# Nanobody design against a DUF488 domain-containing protein

The target was a DUF488 domain-containing protein from unclassified Candidatus Rokubacteria.

Target sequence: MIRTKRIYEPGQIQDGNRVLVMRLWPRGIRKETVDLWLRDLGADPANIKAWKAGRLEWPEMRRRYLAGLRRPEAQASLAKLRALARLGRVTLLCSCEDETRCHRGLLKQALNRAPRRTQKHAGGTDP

Starting nanobody (numbered sequentially along the chain): QVQLVESGGGLVQPGRSLRLSCAASGYNIFINKLAWYRQAPGKQRELVASIDPLGDTDYADSVKGRFTISRDNGKNTVYLQMNSLKPEDTAVYYCNVESLNYWGQGTQVTVSS

Here is the predicted structure of the unmutated complex.
Amino acid sequence: MIRTKRIYEPGQIQDGNRVLVMRLWPRGIRKETVDLWLRDLGADPANIKAWKAGRLEWPEMRRRYLAGLRRPEAQASLAKLRALARLGRVTLLCSCEDETRCHRGLLKQALNRAPRRTQKHAGGTDP
Amino acid sequence: QVQLVESGGGLVQPGRSLRLSCAASGYNIFINKLAWYRQAPGKQRELVASIDPLGDTDYADSVKGRFTISRDNGKNTVYLQMNSLKPEDTAVYYCNVESLNYWGQGTQVTVSS
Repeated sequence: MIRTKRIYEPGQIQDGNRVLVMRLWPRGIRKETVDLWLRDLGADPANIKAWKAGRLEWPEMRRRYLAGLRRPEAQASLAKLRALARLGRVTLLCSCEDETRCHRGLLKQALNRAPRRTQKHAGGTDP
Repeated sequence: QVQLVESGGGLVQPGRSLRLSCAASGYNIFINKLAWYRQAPGKQRELVASIDPLGDTDYADSVKGRFTISRDNGKNTVYLQMNSLKPEDTAVYYCNVESLNYWGQGTQVTVSS
């Protein structure tokens, strides 16, 4: 089960595995606040900067983030999170205030999709 | 309520070994980053070793090659194997679920001839 939370909110037992998904370590946060730092699942800082400055609309920010998850290093981190989510609760952390306009919400949705197991030897399937 | 109980401390001679255990109840600790800290009298508490949910470990420079952190997920327990103990290893050792700030009561390790 995958949940999301702001990094600035205190840790709670129901958070389970607290995973930071930011490219850069957030200011004022101690290392022991998180269980894992998977920076390859963070949004591109240039896109975050453009989004915050109003130079990038949310649909395009969303599209760029989801496309970036196709990178091999991001896929490796996704596989790690899926394995951990089978063992217990995972809470994805970033600094954004609004989950619905943040990559941690998009990541939660992507992690809840199961890969299709069809015809591996006959060819690929859509992602 | 989450409880962490350390055991395995004691008085040993330099060069000997001890194995510390930290058993957890009320919570499944294997999904969190776990750490051993120590605090000697008059000193600040310091990180000794940690193990993350993926099994990756980290050690203080002063204990690398001598100490090994491990865990047994079936027993909900984290361990610290301490080999080649030195007098400077004398401290109270605490286990900790780092992201949730849960601490045990500690176990005393004294290395003295």

Every structure and binding effect described here was computed, and none was measured.

## 1. Tyr27Pro/Ile31Val/Leu54Ala

In the binder's CDR1, Tyr27 touched target Ile13, while Ile31 met target Gly16, Leu87 and Gly88 and hydrogen-bonded through its backbone to Asn17. Leu54 in CDR2 lay against target Leu36, Lys80 and Leu84. With all three swapped, predicted affinity was far lower, and the candidate could not be placed reliably. Shrinking several hydrophobic side chains probably removed too much packing.

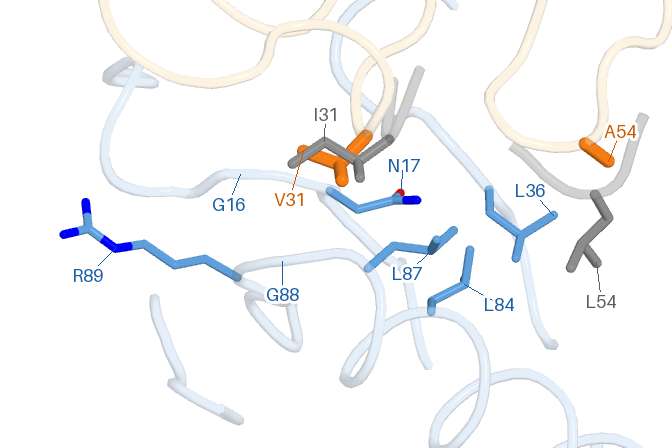
Ile31Val and Leu54Ala near target Asn17, Leu36, Leu84 and Leu87, with old side chains gray, new ones orange and target residues blue. These views use one predicted model apiece and draw its polar contacts as dashes; the description keeps to bonds found in a majority of the models.

## 2. Leu54Glu

This swap put a carboxylate where leucine had met target Leu36, Lys80 and Leu84. The modelled interaction got much weaker, and no dependable pose emerged. Despite the nearby lysine, this largely hydrophobic patch seemed a poor place to bury a charge.

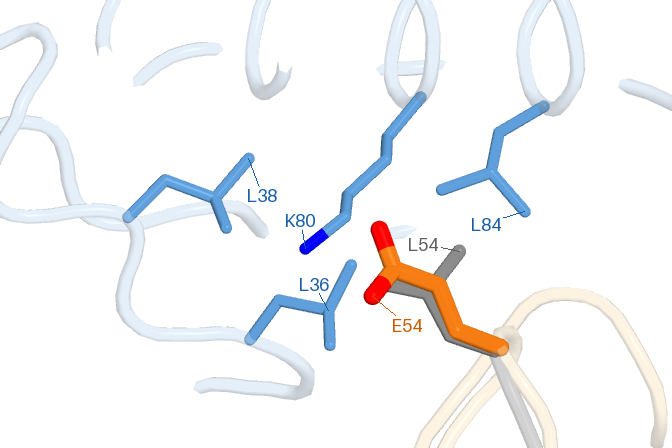
Leu54Glu laid onto the earlier pose, beside target Leu36, Lys80 and Leu84.

## 3. Asn28Ala/Ile31Val/Ser99Tyr

Binder Asn28 only grazed target Leu87, which Ile31 also touched. Ser99 in CDR3 contacted target Val34 and hydrogen-bonded to Asp35 and, backbone to backbone, Glu32. The predicted effect was negative.

Ala28 made no lasting contact, and Val31 kept only its backbone bond. Tyr99 reached target Gly11, Gln12, Arg18 and Thr33 and bonded to Gly16 and Asp35, but lost the Glu32 pairing. Binder Leu54 also left target Leu84. These losses may have outweighed the gains, which included a salt bridge from binder Glu98 to target Arg30.

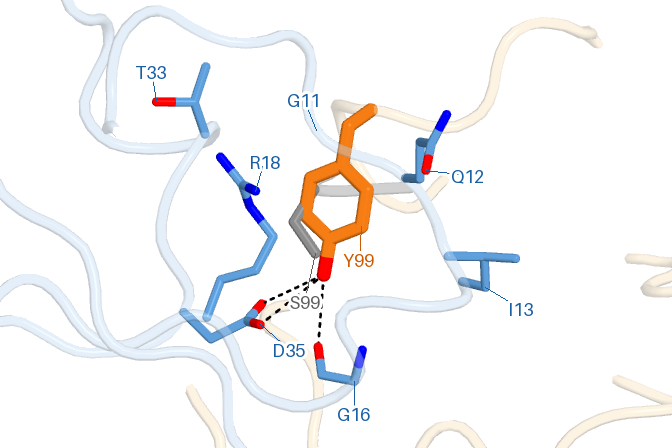
Ser99Tyr with the old binder laid onto the new pose, among target Gln12, Gly16, Arg18, Thr33 and Asp35.

## 4. Ser99Thr

Threonine added a methyl group to the serine that had engaged target Glu32, Val34 and Asp35. Predicted affinity was essentially unchanged, so the starting design remained the current lead. Thr99 kept the Asp35 hydrogen bond and touched target Arg18 but lacked the Glu32 backbone pairing, perhaps an even trade.

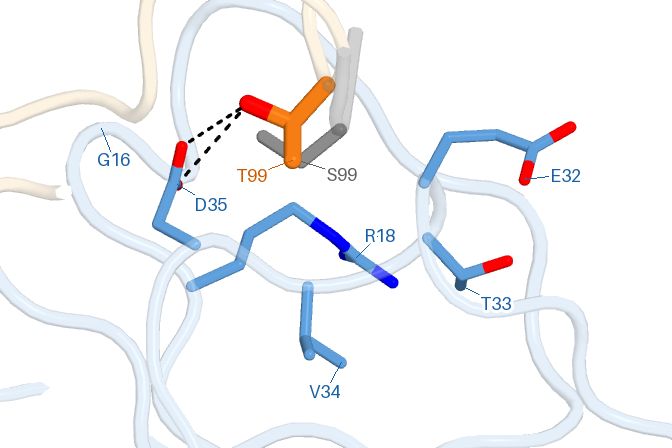
Ser99Thr beside target Arg18, Glu32, Val34 and Asp35.

## 5. Glu98Pro

Glu98 in the binder's CDR3 rested against target Glu32. Proline here was expected to enhance affinity, and this candidate became the current lead. Pro98 touched the same residue, so the contacts alone did not explain the gain. Relief of charge repulsion or a stiffer loop may have contributed.

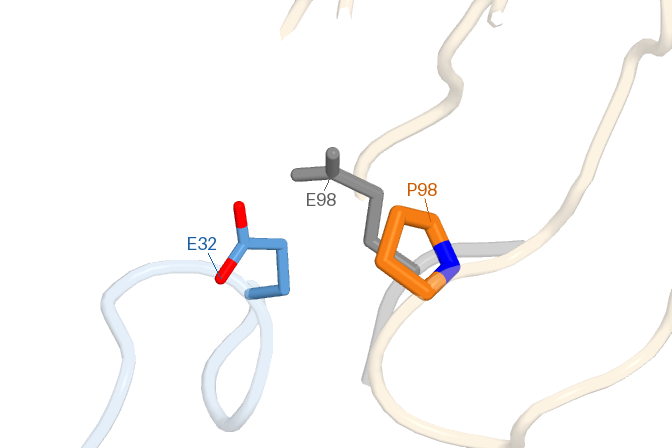
Glu98Pro next to target Glu32.

## 6. Leu54Ala/Ser99Met/Leu100Asp

In the current lead, Leu54 touched target Leu36 and Lys80, Ser99 bonded to target Glu32 and Asp35, and Leu100 lay against target Gln12 and Ile13. Together the swaps were predicted to diminish binding sharply. The pose was uncertain, and the cost of losing two leucines could not be separated from that of losing the hydroxyl.

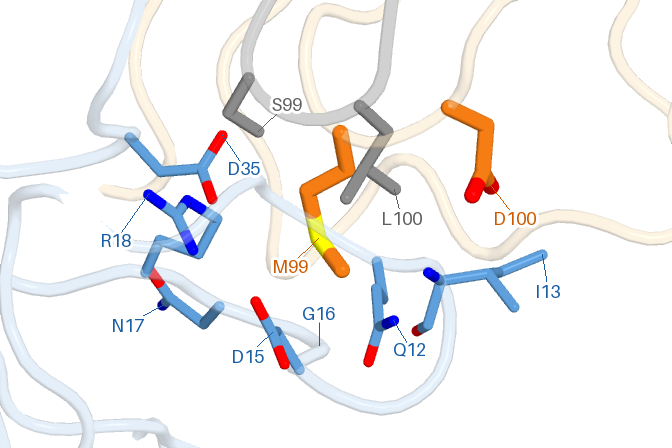
Ser99Met and Leu100Asp laid onto the earlier pose, near target Gln12, Ile13, Arg18 and Asp35.

## 7. Leu54Tyr

An aromatic ring replaced the leucine facing target Leu36 and Lys80. Predicted affinity fell. Tyr54 kept those contacts, reached target Leu84 and hydrogen-bonded to the Lys80 backbone, but binder Pro53 came away from target Asp35. The bulkier side chain may have nudged CDR2 out of position.

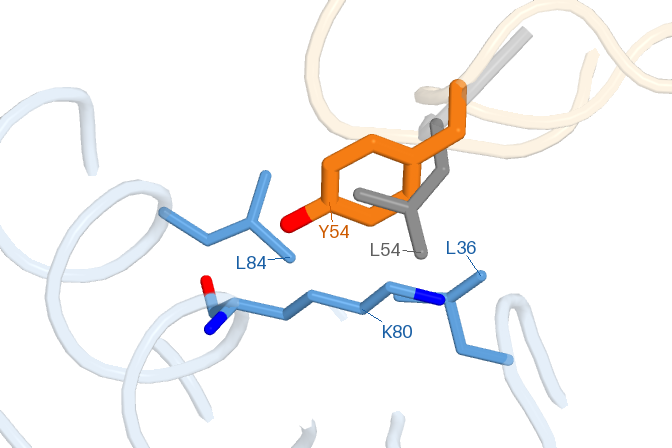
Leu54Tyr beside target Leu36, Lys80 and Leu84.

## 8. Ile31Asp

Binder Ile31 touched target Gly16 and Leu87 and made a backbone bond to Asn17. With aspartate there, the modelled interaction got weaker. The bond survived but the packing disappeared, suggesting that this spot needed a hydrophobic side chain long enough to reach Leu87.

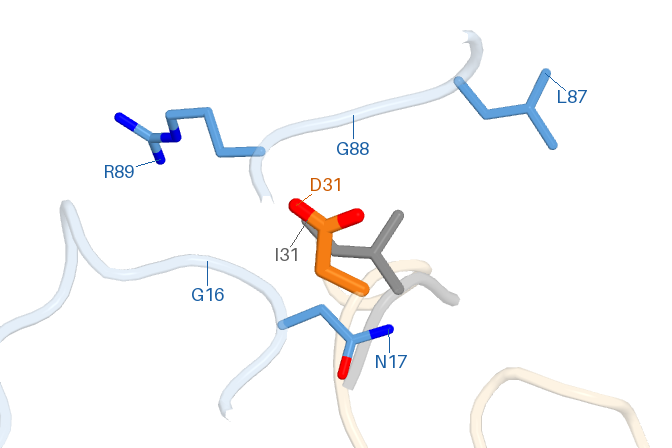
Ile31Asp near target Gly16, Asn17, Leu87 and Gly88.

## 9. Ile31Ser/Asp52Leu/Leu100Arg

Before these swaps, Ile31 met target Gly16 and Leu87, Asp52 in CDR2 met target Leu36, and Leu100 met target Gln12 and Ile13. The predicted effect was strongly negative, with no trustworthy model of the complex. Making two hydrophobic contact residues polar was a plausible cause, though no swap was tested alone.

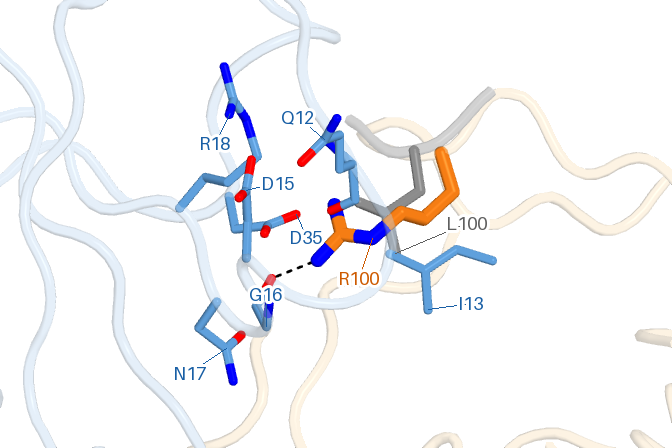
Leu100Arg near target Gln12, Ile13, Asp15 and Arg18.

## 10. Ile31Leu/Asn32Lys/Asp52Asn

Binder Ile31 sat against target Gly16 and Leu87. Its neighbor Asn32 hydrogen-bonded to target Asp35 and the Gly16 backbone, and Asp52 touched target Leu36. The combination was predicted to boost binding and became the current lead.

Leu31 gave up the backbone bond to target Asn17 but nestled against Leu84, Leu87 and Gly88. Lys32 kept the Gly16 bond and formed a salt bridge with Asp35, while Asn52 only brushed Asp35 and Leu36. Fuller hydrophobic packing and the charge pairing were both plausible contributors, but their shares were unknown.

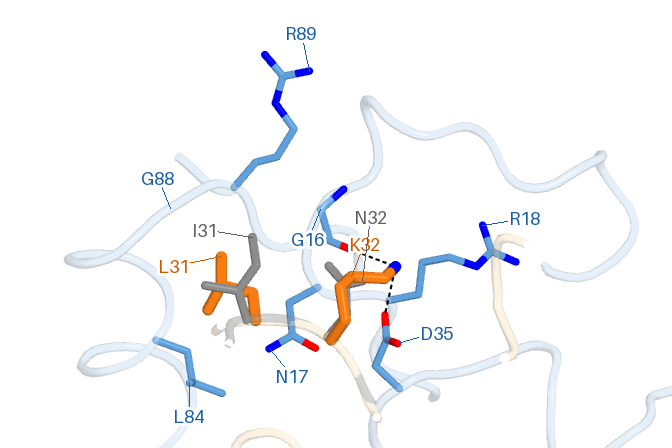
Ile31Leu and Asn32Lys among target Gly16, Asn17, Asp35, Leu84 and Gly88.

## 11. Pro53His

Pro53 in the binder's CDR2 rested on target Asp35. Histidine was expected to reduce affinity greatly, and the candidate found no convincing pose. The larger ring may have crowded the site, or the loop may have relied on proline's rigidity.

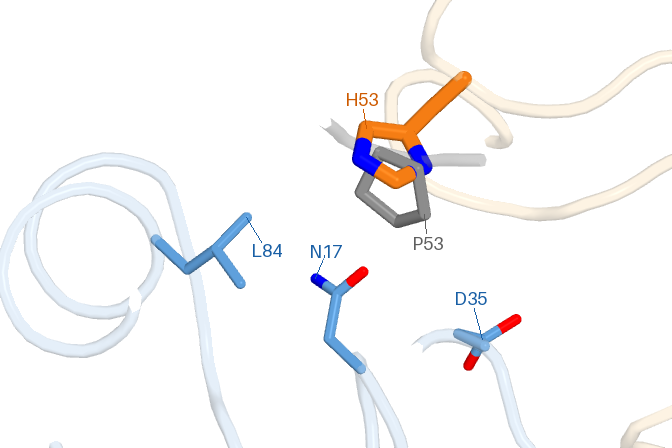
Pro53His near target Asn17, Asp35 and Leu84.

## 12. Pro53Phe

Phenylalanine replaced the same proline beside target Asp35. Predicted affinity was again much lower. Phe53 touched target Leu36 instead, and binder Leu31, Lys33 and Leu54 lost their packing with target Gly88, Asp35 and Leu84, respectively. A bulky ring here seemed to disturb both CDR1 and CDR2.

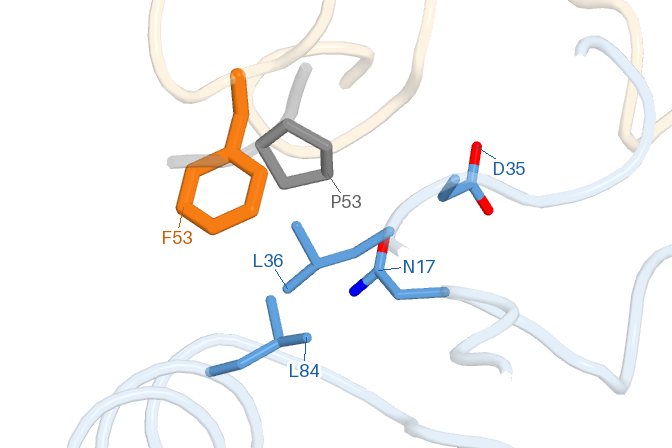
Pro53Phe among target Asn17, Asp35, Leu36 and Leu84.

## 13. Tyr27Lys

In the current lead, Tyr27 leaned on target Ile13 and hydrogen-bonded to its backbone. Lysine made the modelled interaction far weaker. It held no stable contact with the target, and its charge was probably ill suited to the space beside the isoleucine.

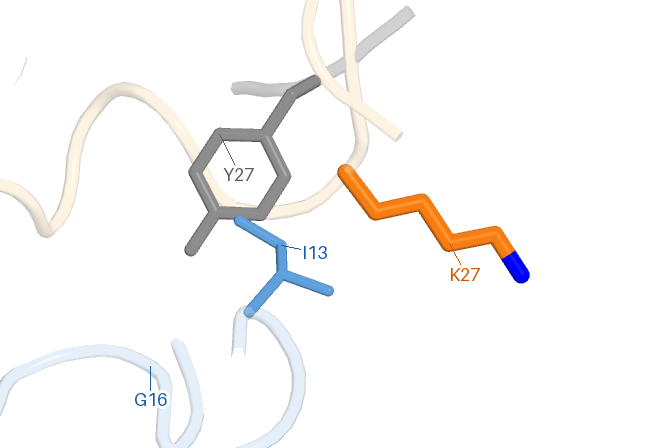
Tyr27Lys near target Ile13 and Gly16.

## 14. Ser99Thr

This swap returned on the newer lead, where Ser99 bonded to target Asp35 and the Glu32 backbone. The predicted effect was neutral, and serine stayed. Thr99 kept both bonds and added contacts with target Arg18, Val34 and Asp35, so the extra methyl apparently fitted without contributing much.

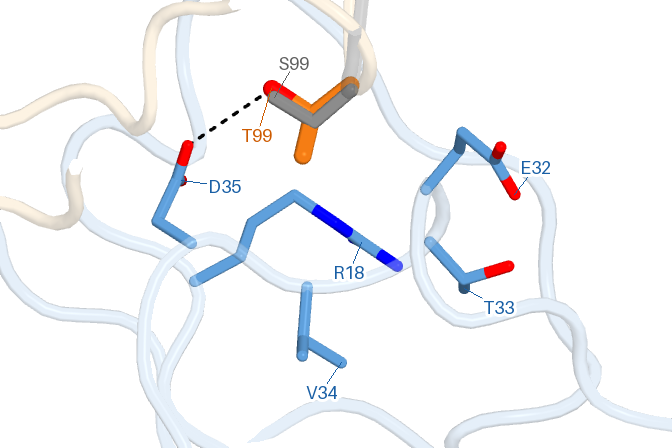
Ser99Thr near target Arg18, Glu32, Val34 and Asp35.

## 15. Tyr27Met

Methionine replaced the tyrosine that had touched and hydrogen-bonded to target Ile13. The modelled interaction held about steady, and tyrosine was kept. Met27 only skimmed Ile13 and binder Tyr102 lost contact with it, while binder Leu100 gained target Gln12. Tyrosine's bond therefore looked dispensable, and lysine's charge may have mattered more than the contacts it lost.

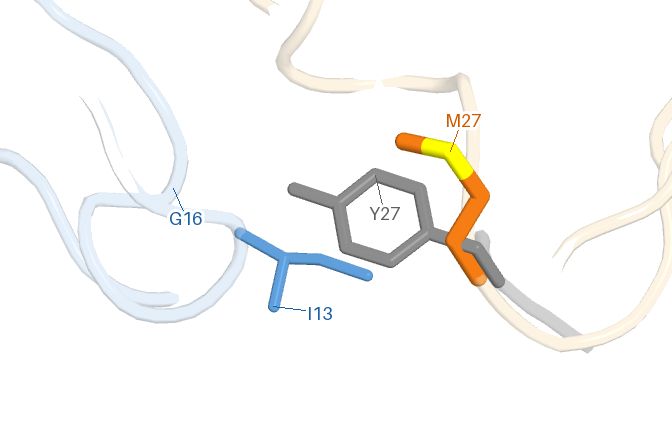
Tyr27Met near target Ile13 and Gly16.

## 16. Leu31Met/Asn52Asp/Pro98Ser

Binder Leu31 met target Leu84, Leu87 and Gly88, Asn52 lightly touched target Asp35 and Leu36, and Pro98 lay against target Glu32. These swaps were predicted to diminish binding severely.

The contacts did little to explain it. Met31 kept leucine's partners and added target Asn17, Asp52 touched Leu36, and Ser98 still met Glu32, although binder Tyr102 left target Ile13. A looser CDR3 or the restored negative charge near target Asp35 may have been involved.

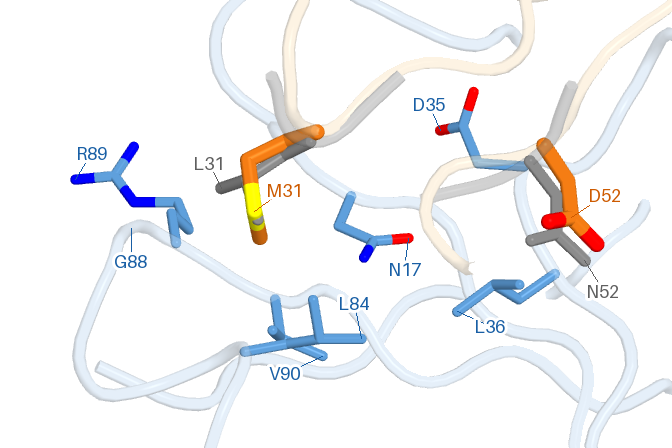
Leu31Met and Asn52Asp near target Asn17, Asp35, Leu36, Leu84 and Gly88.

## 17. Phe30Val

Phe30 in the binder's CDR1 lay against target Leu87. With valine, predicted affinity was higher, and the candidate became the current lead. Val30 kept the same partner, leaving the gain unexplained by contacts, though a compact side chain may have fitted more easily.

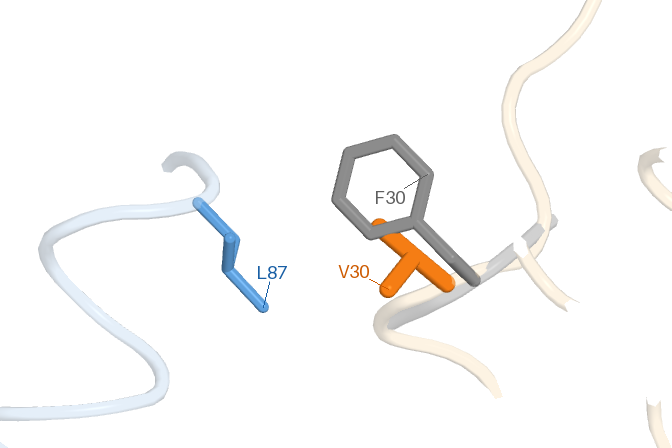
Phe30Val beside target Leu87.

## What the target wants from a binder

The best design carried Phe30Val/Ile31Leu/Asn32Lys/Asp52Asn/Glu98Pro. Its interface was modelled with confidence, and its predicted affinity was far higher than that of the starting nanobody.

Final sequence: QVQLVESGGGLVQPGRSLRLSCAASGYNIVLKKLAWYRQAPGKQRELVASINPLGDTDYADSVKGRFTISRDNGKNTVYLQMNSLKPEDTAVYYCNVPSLNYWGQGTQVTVSS

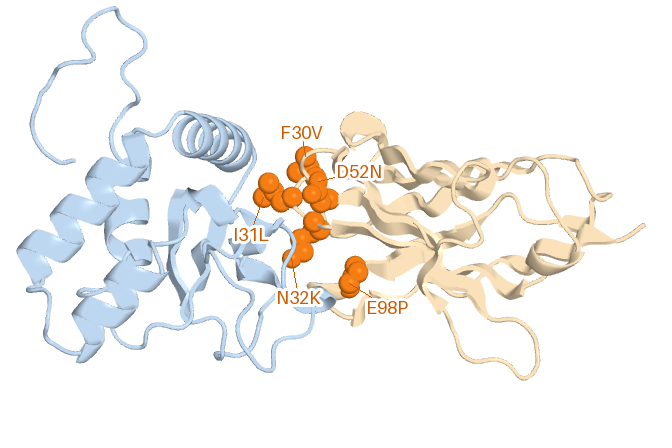
The whole final complex, with the target pale blue, the binder pale orange and side chains that differ from the start as orange spheres.

The predictions favored aliphatic side chains against the target's Leu36, Leu84 and Leu87 patch, supplied by binder Val30, Leu31 and Leu54. Target Asp35 was the polar hub, engaged by the binder's Lys32 salt bridge, Lys33 backbone and a small hydroxyl side chain, serine or threonine, at position 99. Leu31, Lys32 and Asn52 were supported only as a set.

Proline was preferred at binder position 53, beside target Asp35, and at 98, beside target Glu32. Target Ile13 was covered by binder Tyr27, Leu100 and Tyr102, with methionine an acceptable alternative at 27.

The predictions argued against charges facing hydrophobic surfaces, as with Lys27, Asp31 and Glu54 in the binder, and against aromatic rings at its positions 53 and 54. Extra contacts alone were a poor guide, since several candidates gained them without any rise in predicted affinity.